# Mutating an antibody Fv against a CRM domain-containing protein

The target was a CRM domain-containing protein from Thermofilaceae: MRGGSRLRKLLRLPQGFITARTTSQTMSSSVFQRKDVPVVNVGKKGLDEGVIEEINNILESRGIVKVKLLKNFRETYGLSPEEVAVIISQRLGAEILGVRGFVIAFRKRRAA

The starting Fv, numbered sequentially along its heavy (H:) and light (L:) chains, was: VH: EVQLLESGGGLVQPGGSLRLSCAASGFTFSNRIVMWVRQAPGKGLEWVSGILTSVSNPVYADSVKGRFTISRDNSKNTLYLQMNSLRAEDTAVYYCAYKVIDVFDYSIKVIWGQGTMVTVSS VL: DIQMTQSPSTLSASVGDRVTITCRASQSIEAALAWYQQKPGKAPKLLIYKASSLASGVPSRFSGSGSGTEFTLTISSLQPDDFATYYCQQSYSRITFGQGTKVEIK

The predicted pose of the binder on its target:
């Protein structure tokens, strides 16, 4: 086996997967892999005013936040991650960056 | 009054393409969960595709993935379904639907269009 | 995909009967279940969301219960307007409908 060919298969994906759609998905994956993005956990108390304020404060100070829906939240409220994304976006005017599993990423909306 | 109106259905041969439209009136699509649901004649409901409108992050049923593309145009308040490589089993009435969530009490409404018929036949 | 199996497929009943329809998920969907009513030639109508929450404008004779993998829709006293096909729908992972239960006049 030629080592260079096998190493390229193991080490990276073909660049042909990076299109406008692939670029959007890659940016979404990048946000969820970043460790410097603050995470707010949402549990049994739900999206109470304290949790909403914490998310807003992080958006105002850091410009970006991840919100993780814990199992006890999902069991108590029955809301999907997409539904929670809409709720938070409408409450705070935040831009939704994406949903991965039970984690939602938000960015502070730019001023017009 | 909130309404959805589908259009773009018709007769097409296998391998052909159609683009369905779903025009909304009485509300905006911004920050909404929208979807396409189909129903073959005499059969049950089948979810086809959905999108969280502010993210352009579409999700598809395995039966249509790679062939169908959901999109929207917020300036026209319209949801689209581009259907390519059509097959006989894609024959159905296609509904668009829009989920409205109250951000305080989390109550849910689902608004449906009347549907548009797609027939895929030789 | 999560499979949703409804029982029975067809049900014959009279006005005034108590009707129960069941829906089983192939894996736990927690409480992420909705019930829809559909009449011929019409779009579906949401009855129940979050397994047990009654949608706006839906008569109180409709109720839903269950969590995890087993769910029920109950009509406490069947009315002429209730002869229709009923679907359960999960939204835990993508969306899957049950195959439907047709409620017919006896």

All structures here were computed, so every effect on binding is a prediction rather than a measurement.

## Trial 1: H:Y106->I

H:Y106->I, in CDR-H3, was predicted to impair binding relative to the starting design. The tyrosine had rested on a hydrophobic patch formed by L47, Y77, L79 and I87 of the target (whose residues carry no prefix). Isoleucine made no lasting contact and the pose shifted, suggesting that a shorter, branched side chain could not reach the patch.

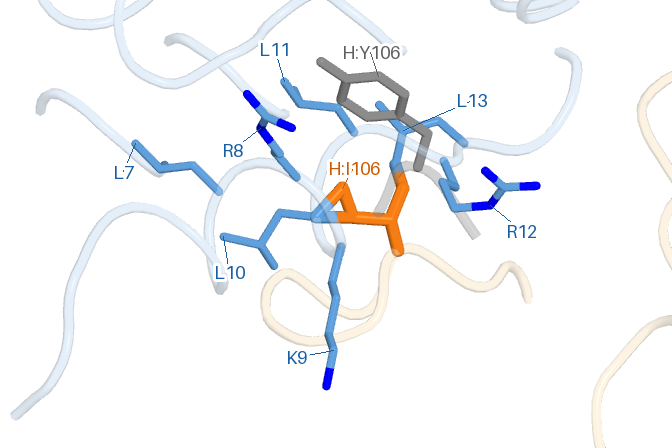
H:Y106->I near target residues L7 to L13, with the old binder laid onto the new pose, the old side chain gray, the new one orange and the target blue. In every panel, a dashed line is a polar contact in that particular model; some don't hold up in repeat predictions, and the text doesn't count them.

## Trial 2: H:K99->N/H:Y106->D/H:I108->H

The CDR-H3 combination H:K99->N/H:Y106->D/H:I108->H gave a large predicted loss. H:K99 had formed a salt bridge with E83, H:I108 had grazed that glutamate, and H:Y106 had covered the hydrophobic patch. The variant could not be placed reliably, so its contacts were unknown. Removing a charge pair and offering aspartate to a nonpolar surface were both plausible costs, but their effects could not be separated.

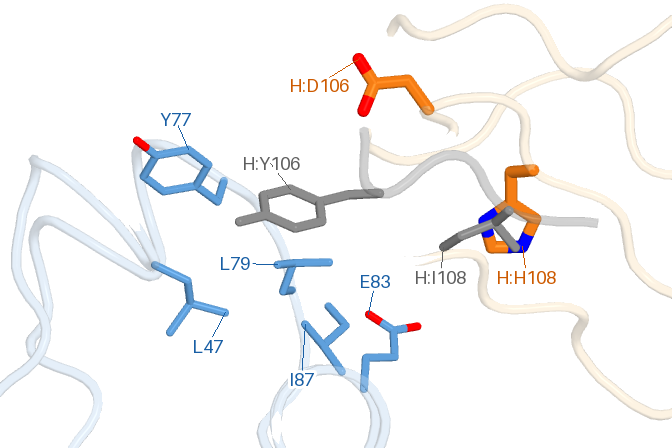
H:Y106->D and H:I108->H laid onto the earlier pose, beside target L47, Y77, L79, E83 and I87.

## Trial 3: H:Y106->F

H:Y106->F outperformed the starting design in silico and became the running best. Phenylalanine kept the packing against L47, L79 and I87 but let go of Y77, and in the adjusted pose the H:V103 backbone hydrogen-bonded to R91. Set beside the isoleucine result, this suggested that the patch favored an aromatic ring and had little use for the hydroxyl, which is costly to bury without a partner.

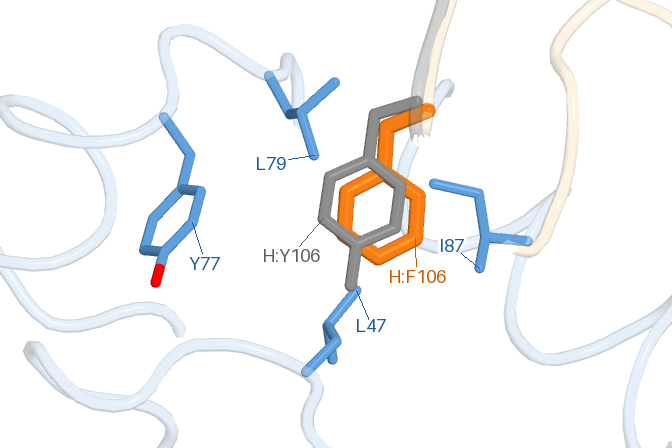
H:Y106->F among target L47, Y77, L79 and I87.

## Trial 4: H:L52->E

In CDR-H2, H:L52->E was predicted to be severely damaging. Leucine had packed against I96. In a shifted pose, glutamate lay against G16 and F17 and hydrogen-bonded to the F17 backbone, but it also sat near the negative charge of E82. H:I33 lost its packing with E82 and E83, as did H:K99 with E83. Repulsion and lost packing probably outweighed the additions elsewhere, which included a hydrogen bond from H:R32 to Q90.

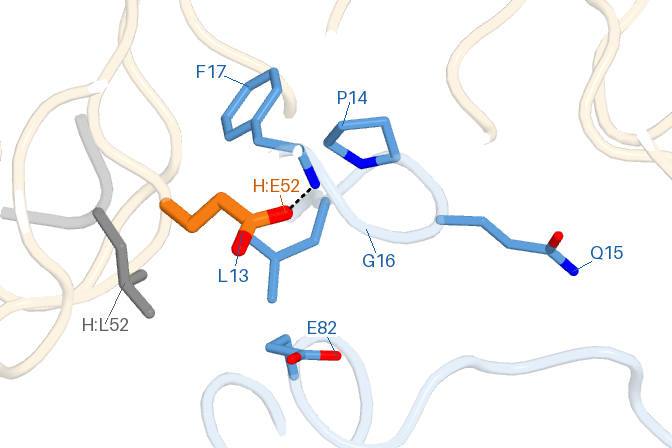
H:L52->E near target G16, F17 and E82, with the old binder laid onto the new pose.

## Trial 5: H:N31->Y/H:F104->Y/L:A31->H

Together, H:N31->Y/H:F104->Y/L:A31->H were expected to reduce affinity. In CDR-H1, H:Y31 traded a hydrogen bond to S89 for bonds to Q90 and R109, and packed against I96 and R109. H:Y104 leaned on R91 as phenylalanine had, while L:H31 lost alanine's faint contact with E75 and G78. The pose moved, breaking the salt bridge from L:E30 to R74 and some packing on E82 and E83. That may have been the cost, though no single mutation could be blamed.

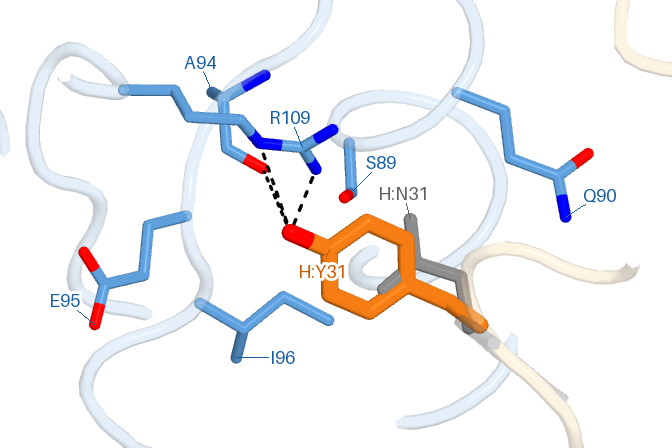
H:N31->Y with target S89, Q90, I96 and R109.

## Trial 6: H:S30->T

H:S30->T was predicted to be tolerated, without benefit, and was not kept. This CDR-H1 serine had only brushed Q90, and threonine held no steady contact. Although the pose moved, the position appeared to contribute little.

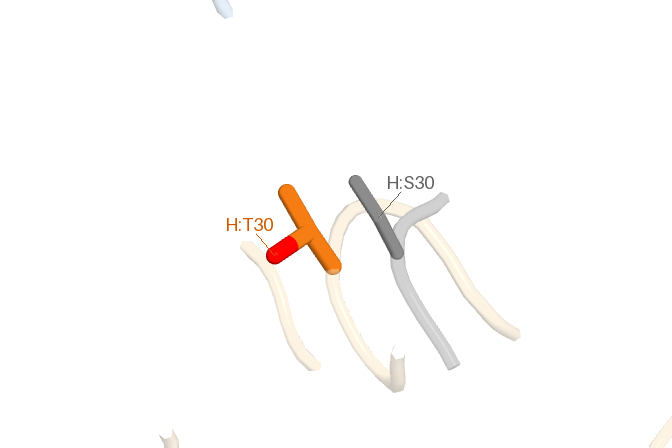
H:S30->T, with no target residue close enough to be drawn.

## Trial 7: H:S56->E

Predicted binding was essentially unchanged by H:S56->E, so serine stayed. Neither residue at this CDR-H2 position engaged the target consistently, which probably explains why a glutamate was harmless here but costly at H:52.

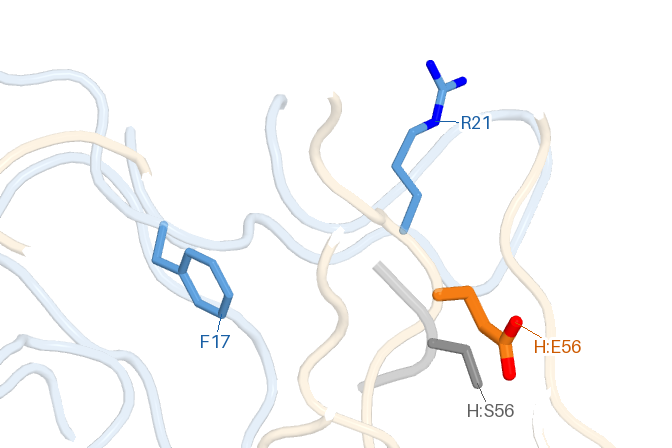
H:S56->E with target F17 and R21.

## Trial 8: L:A32->I

L:A32->I, in CDR-L1, brought a predicted gain and joined H:F106 in the running best. Alanine had scarcely reached G78, whereas isoleucine packed against G78, L79, S80 and F102. The larger nonpolar side chain seemed to fill unused space, enough to outweigh the loss of the H:V103 backbone bond to R91 as the pose adjusted.

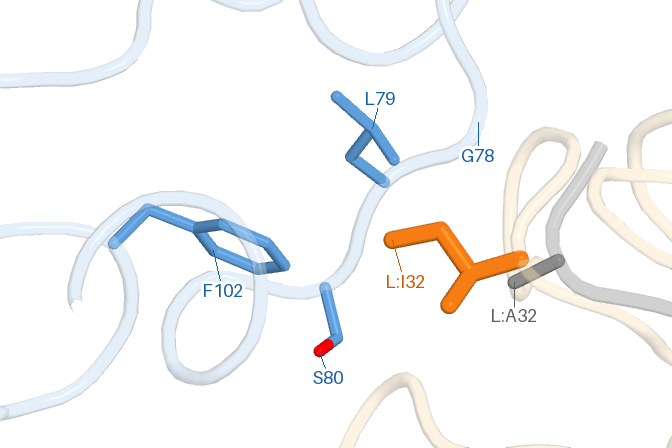
L:A32->I with target G78, L79, S80 and F102.

## Trial 9: H:S54->G

H:S54->G was neutral in silico, leaving the running best as it was. Serine and glycine both just skimmed I96 from CDR-H2, so the hydroxyl apparently added little.

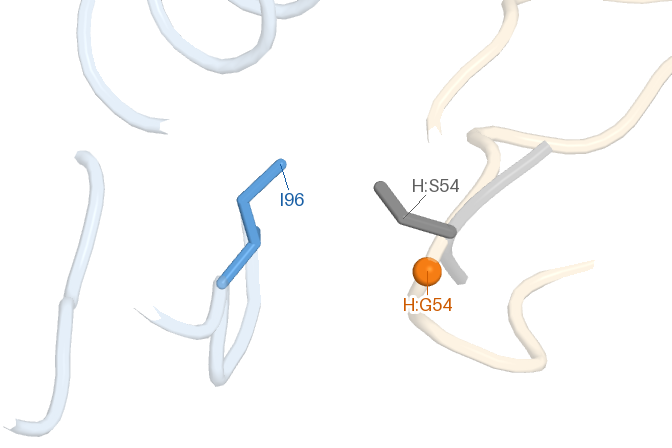
H:S54->G beside target I96.

## Trial 10: L:Y92->L

With L:Y92->L in CDR-L3, the design underperformed in silico. Leucine still met F102, as tyrosine had, but the pose shifted and L:I32 lost its own contact with that ring. The broad, flat tyrosine may have supported an arrangement in which both light-chain residues could reach it.

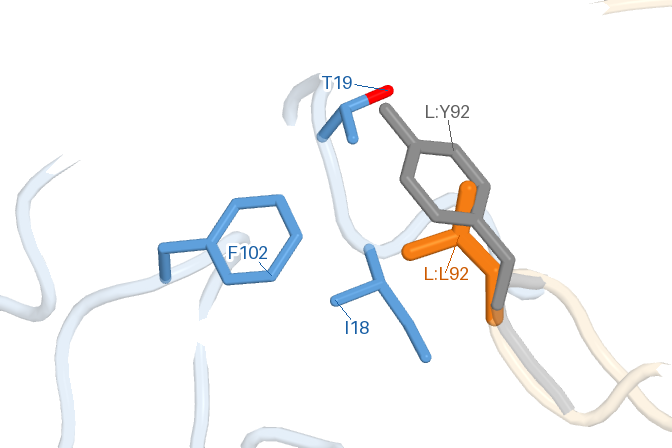
L:Y92->L near target I18, T19 and F102, with the old binder laid onto the new pose.

## Trial 11: H:N31->S/H:I33->H/L:A31->H

H:N31->S/H:I33->H/L:A31->H was expected to reduce affinity sharply. In CDR-H1, H:N31 had hydrogen-bonded to S89 and, through its backbone, to Q90, while H:I33 had packed against E82, E83 and V86. L:A31 had made only glancing contacts. No trustworthy pose emerged for the variant. Replacing a well-packed isoleucine with a polar ring was a reasonable suspect, but that mutation was never tested alone.

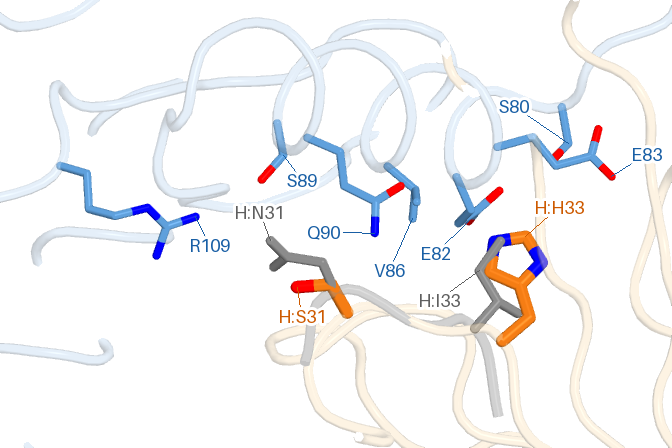
H:N31->S and H:I33->H with target E82, E83, V86, S89 and Q90.

## Trial 12: L:I32->F/L:K50->Y/L:Y92->I

The light-chain set L:I32->F/L:K50->Y/L:Y92->I produced a predicted loss. Of isoleucine's partners, L:F32 retained only S80. In CDR-L2, L:Y50 kept G78 and hydrogen-bonded to the R74 backbone but gave up lysine's packing on L79. L:I92 left F102 and merely brushed L13 to G16 in the altered pose. Thinner packing around L79 and F102 was the likely collective cost, despite the return of the H:V103 bond to R91.

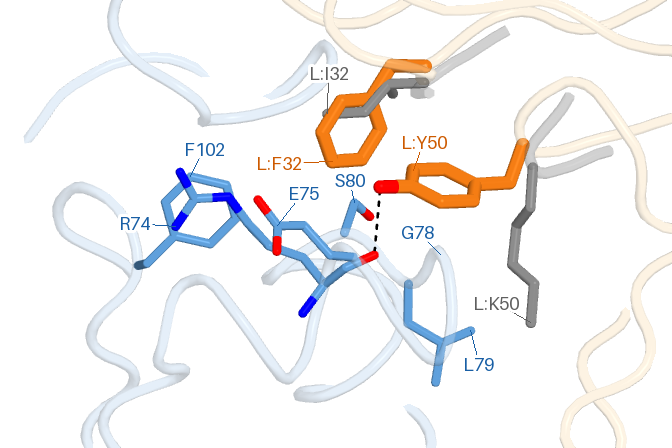
L:I32->F and L:K50->Y near target R74, G78, L79, S80 and F102, with the old binder laid onto the new pose.

## Trial 13: H:N31->F/H:R32->V/H:I101->L

H:N31->F/H:R32->V/H:I101->L was predicted to impair binding. H:F31 lost the hydrogen bond to S89, kept the backbone bond to Q90 and packed against L13, F17 and Q90. H:V32 lacked arginine's light touch on Q90, and in CDR-H3, H:L101 met E83, V86 and I87 just as isoleucine had. The pose moved, but the contacts offered no clear explanation for the result.

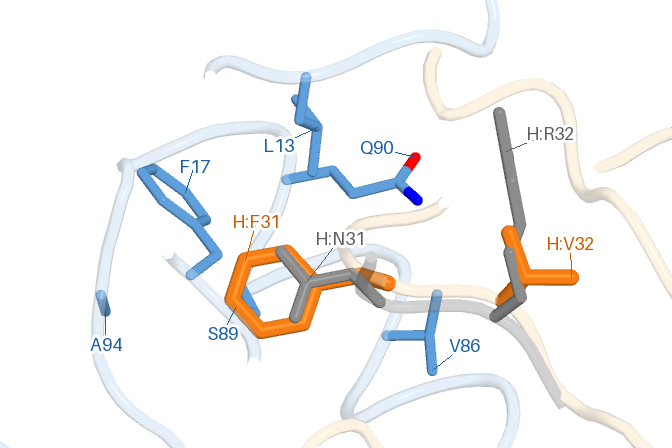
H:N31->F and H:R32->V near target L13, F17, S89 and Q90, with the old binder laid onto the new pose.

## Trial 14: H:I101->Y

H:I101->Y underperformed by a wide margin in silico. Tyrosine kept isoleucine's packing on E83 and I87 and added a hydrogen bond to E83, but it lost V86. In the new pose H:T53 reached E82 and H:V103 bonded to R91, while L:I32 came away from F102. The ring was probably too bulky for this spot against the target helix.

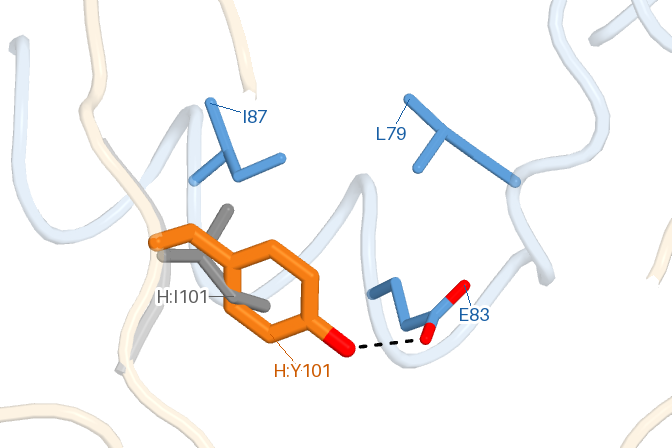
H:I101->Y near target L79, E83 and I87, with the old binder laid onto the new pose.

## Trial 15: H:S54->G/H:V100->I/L:E30->D

H:S54->G/H:V100->I/L:E30->D was predicted to improve binding, and all three mutations were kept. In CDR-L1, glutamate had formed a salt bridge with R74 alone; the shorter aspartate paired with both K71 and R74, despite lying against the like-charged E75. The pose adjusted, restoring the H:V103 backbone bond to R91. Neither H:G54 nor H:I100 held a steady contact, and H:S54->G had been neutral alone. Aspartate was thus the likeliest contributor, but it was not isolated, and H:I100 could have acted through the shape of CDR-H3.

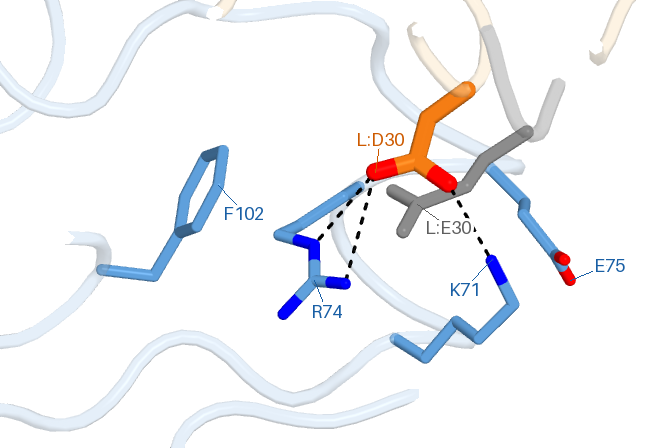
L:E30->D with target K71, R74, E75 and F102.

## The overall best design

The best design carried H:S54->G/H:V100->I/H:Y106->F/L:E30->D/L:A32->I and showed a large predicted gain over the start, with a confidently modelled interface.

Its sequence was: VH: EVQLLESGGGLVQPGGSLRLSCAASGFTFSNRIVMWVRQAPGKGLEWVSGILTGVSNPVYADSVKGRFTISRDNSKNTLYLQMNSLRAEDTAVYYCAYKIIDVFDFSIKVIWGQGTMVTVSS VL: DIQMTQSPSTLSASVGDRVTITCRASQSIDAILAWYQQKPGKAPKLLIYKASSLASGVPSRFSGSGSGTEFTLTISSLQPDDFATYYCQQSYSRITFGQGTKVEIK

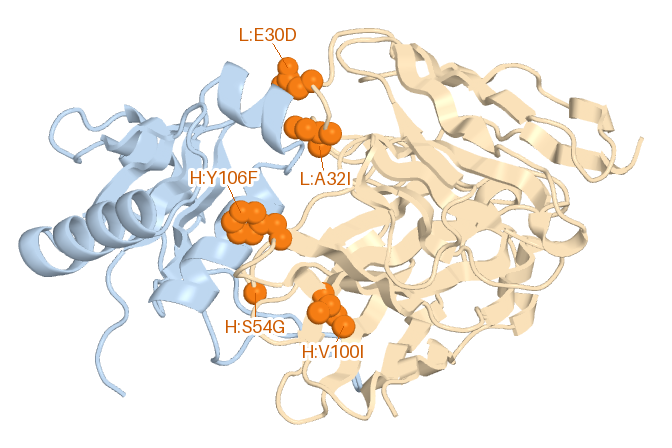
The whole final complex, with the target pale blue, the binder pale orange and the side chains that differ from the start as orange spheres.

## What this target wants from a binder

The predictions favored well-fitted nonpolar side chains along the target helix from E82 to R91 and the patch beside it. That meant isoleucines at H:33 and H:101 against E83 and V86, H:V103 and H:F104 against R91, and phenylalanine at H:106 over L47, L79 and I87. On the light chain, they favored isoleucine at L:32 against G78 to S80 and F102, with L:K50 alongside and tyrosine at L:92 sharing F102.

Polar contacts framed this packing in the best model: H:K99 paired with E83, L:D30 paired with K71 and R74, and the H:N31 backbone bonded to Q90. H:30, H:54 and H:56 tolerated the substitutions tried.

The predictions argued against a negative charge at H:52 near E82, aliphatic replacements for the rings at H:106 and L:92, and a bulky tyrosine at H:101. Extra hydrogen bonds were a poor guide, since the one from H:V103 to R91 accompanied predicted gains and losses alike.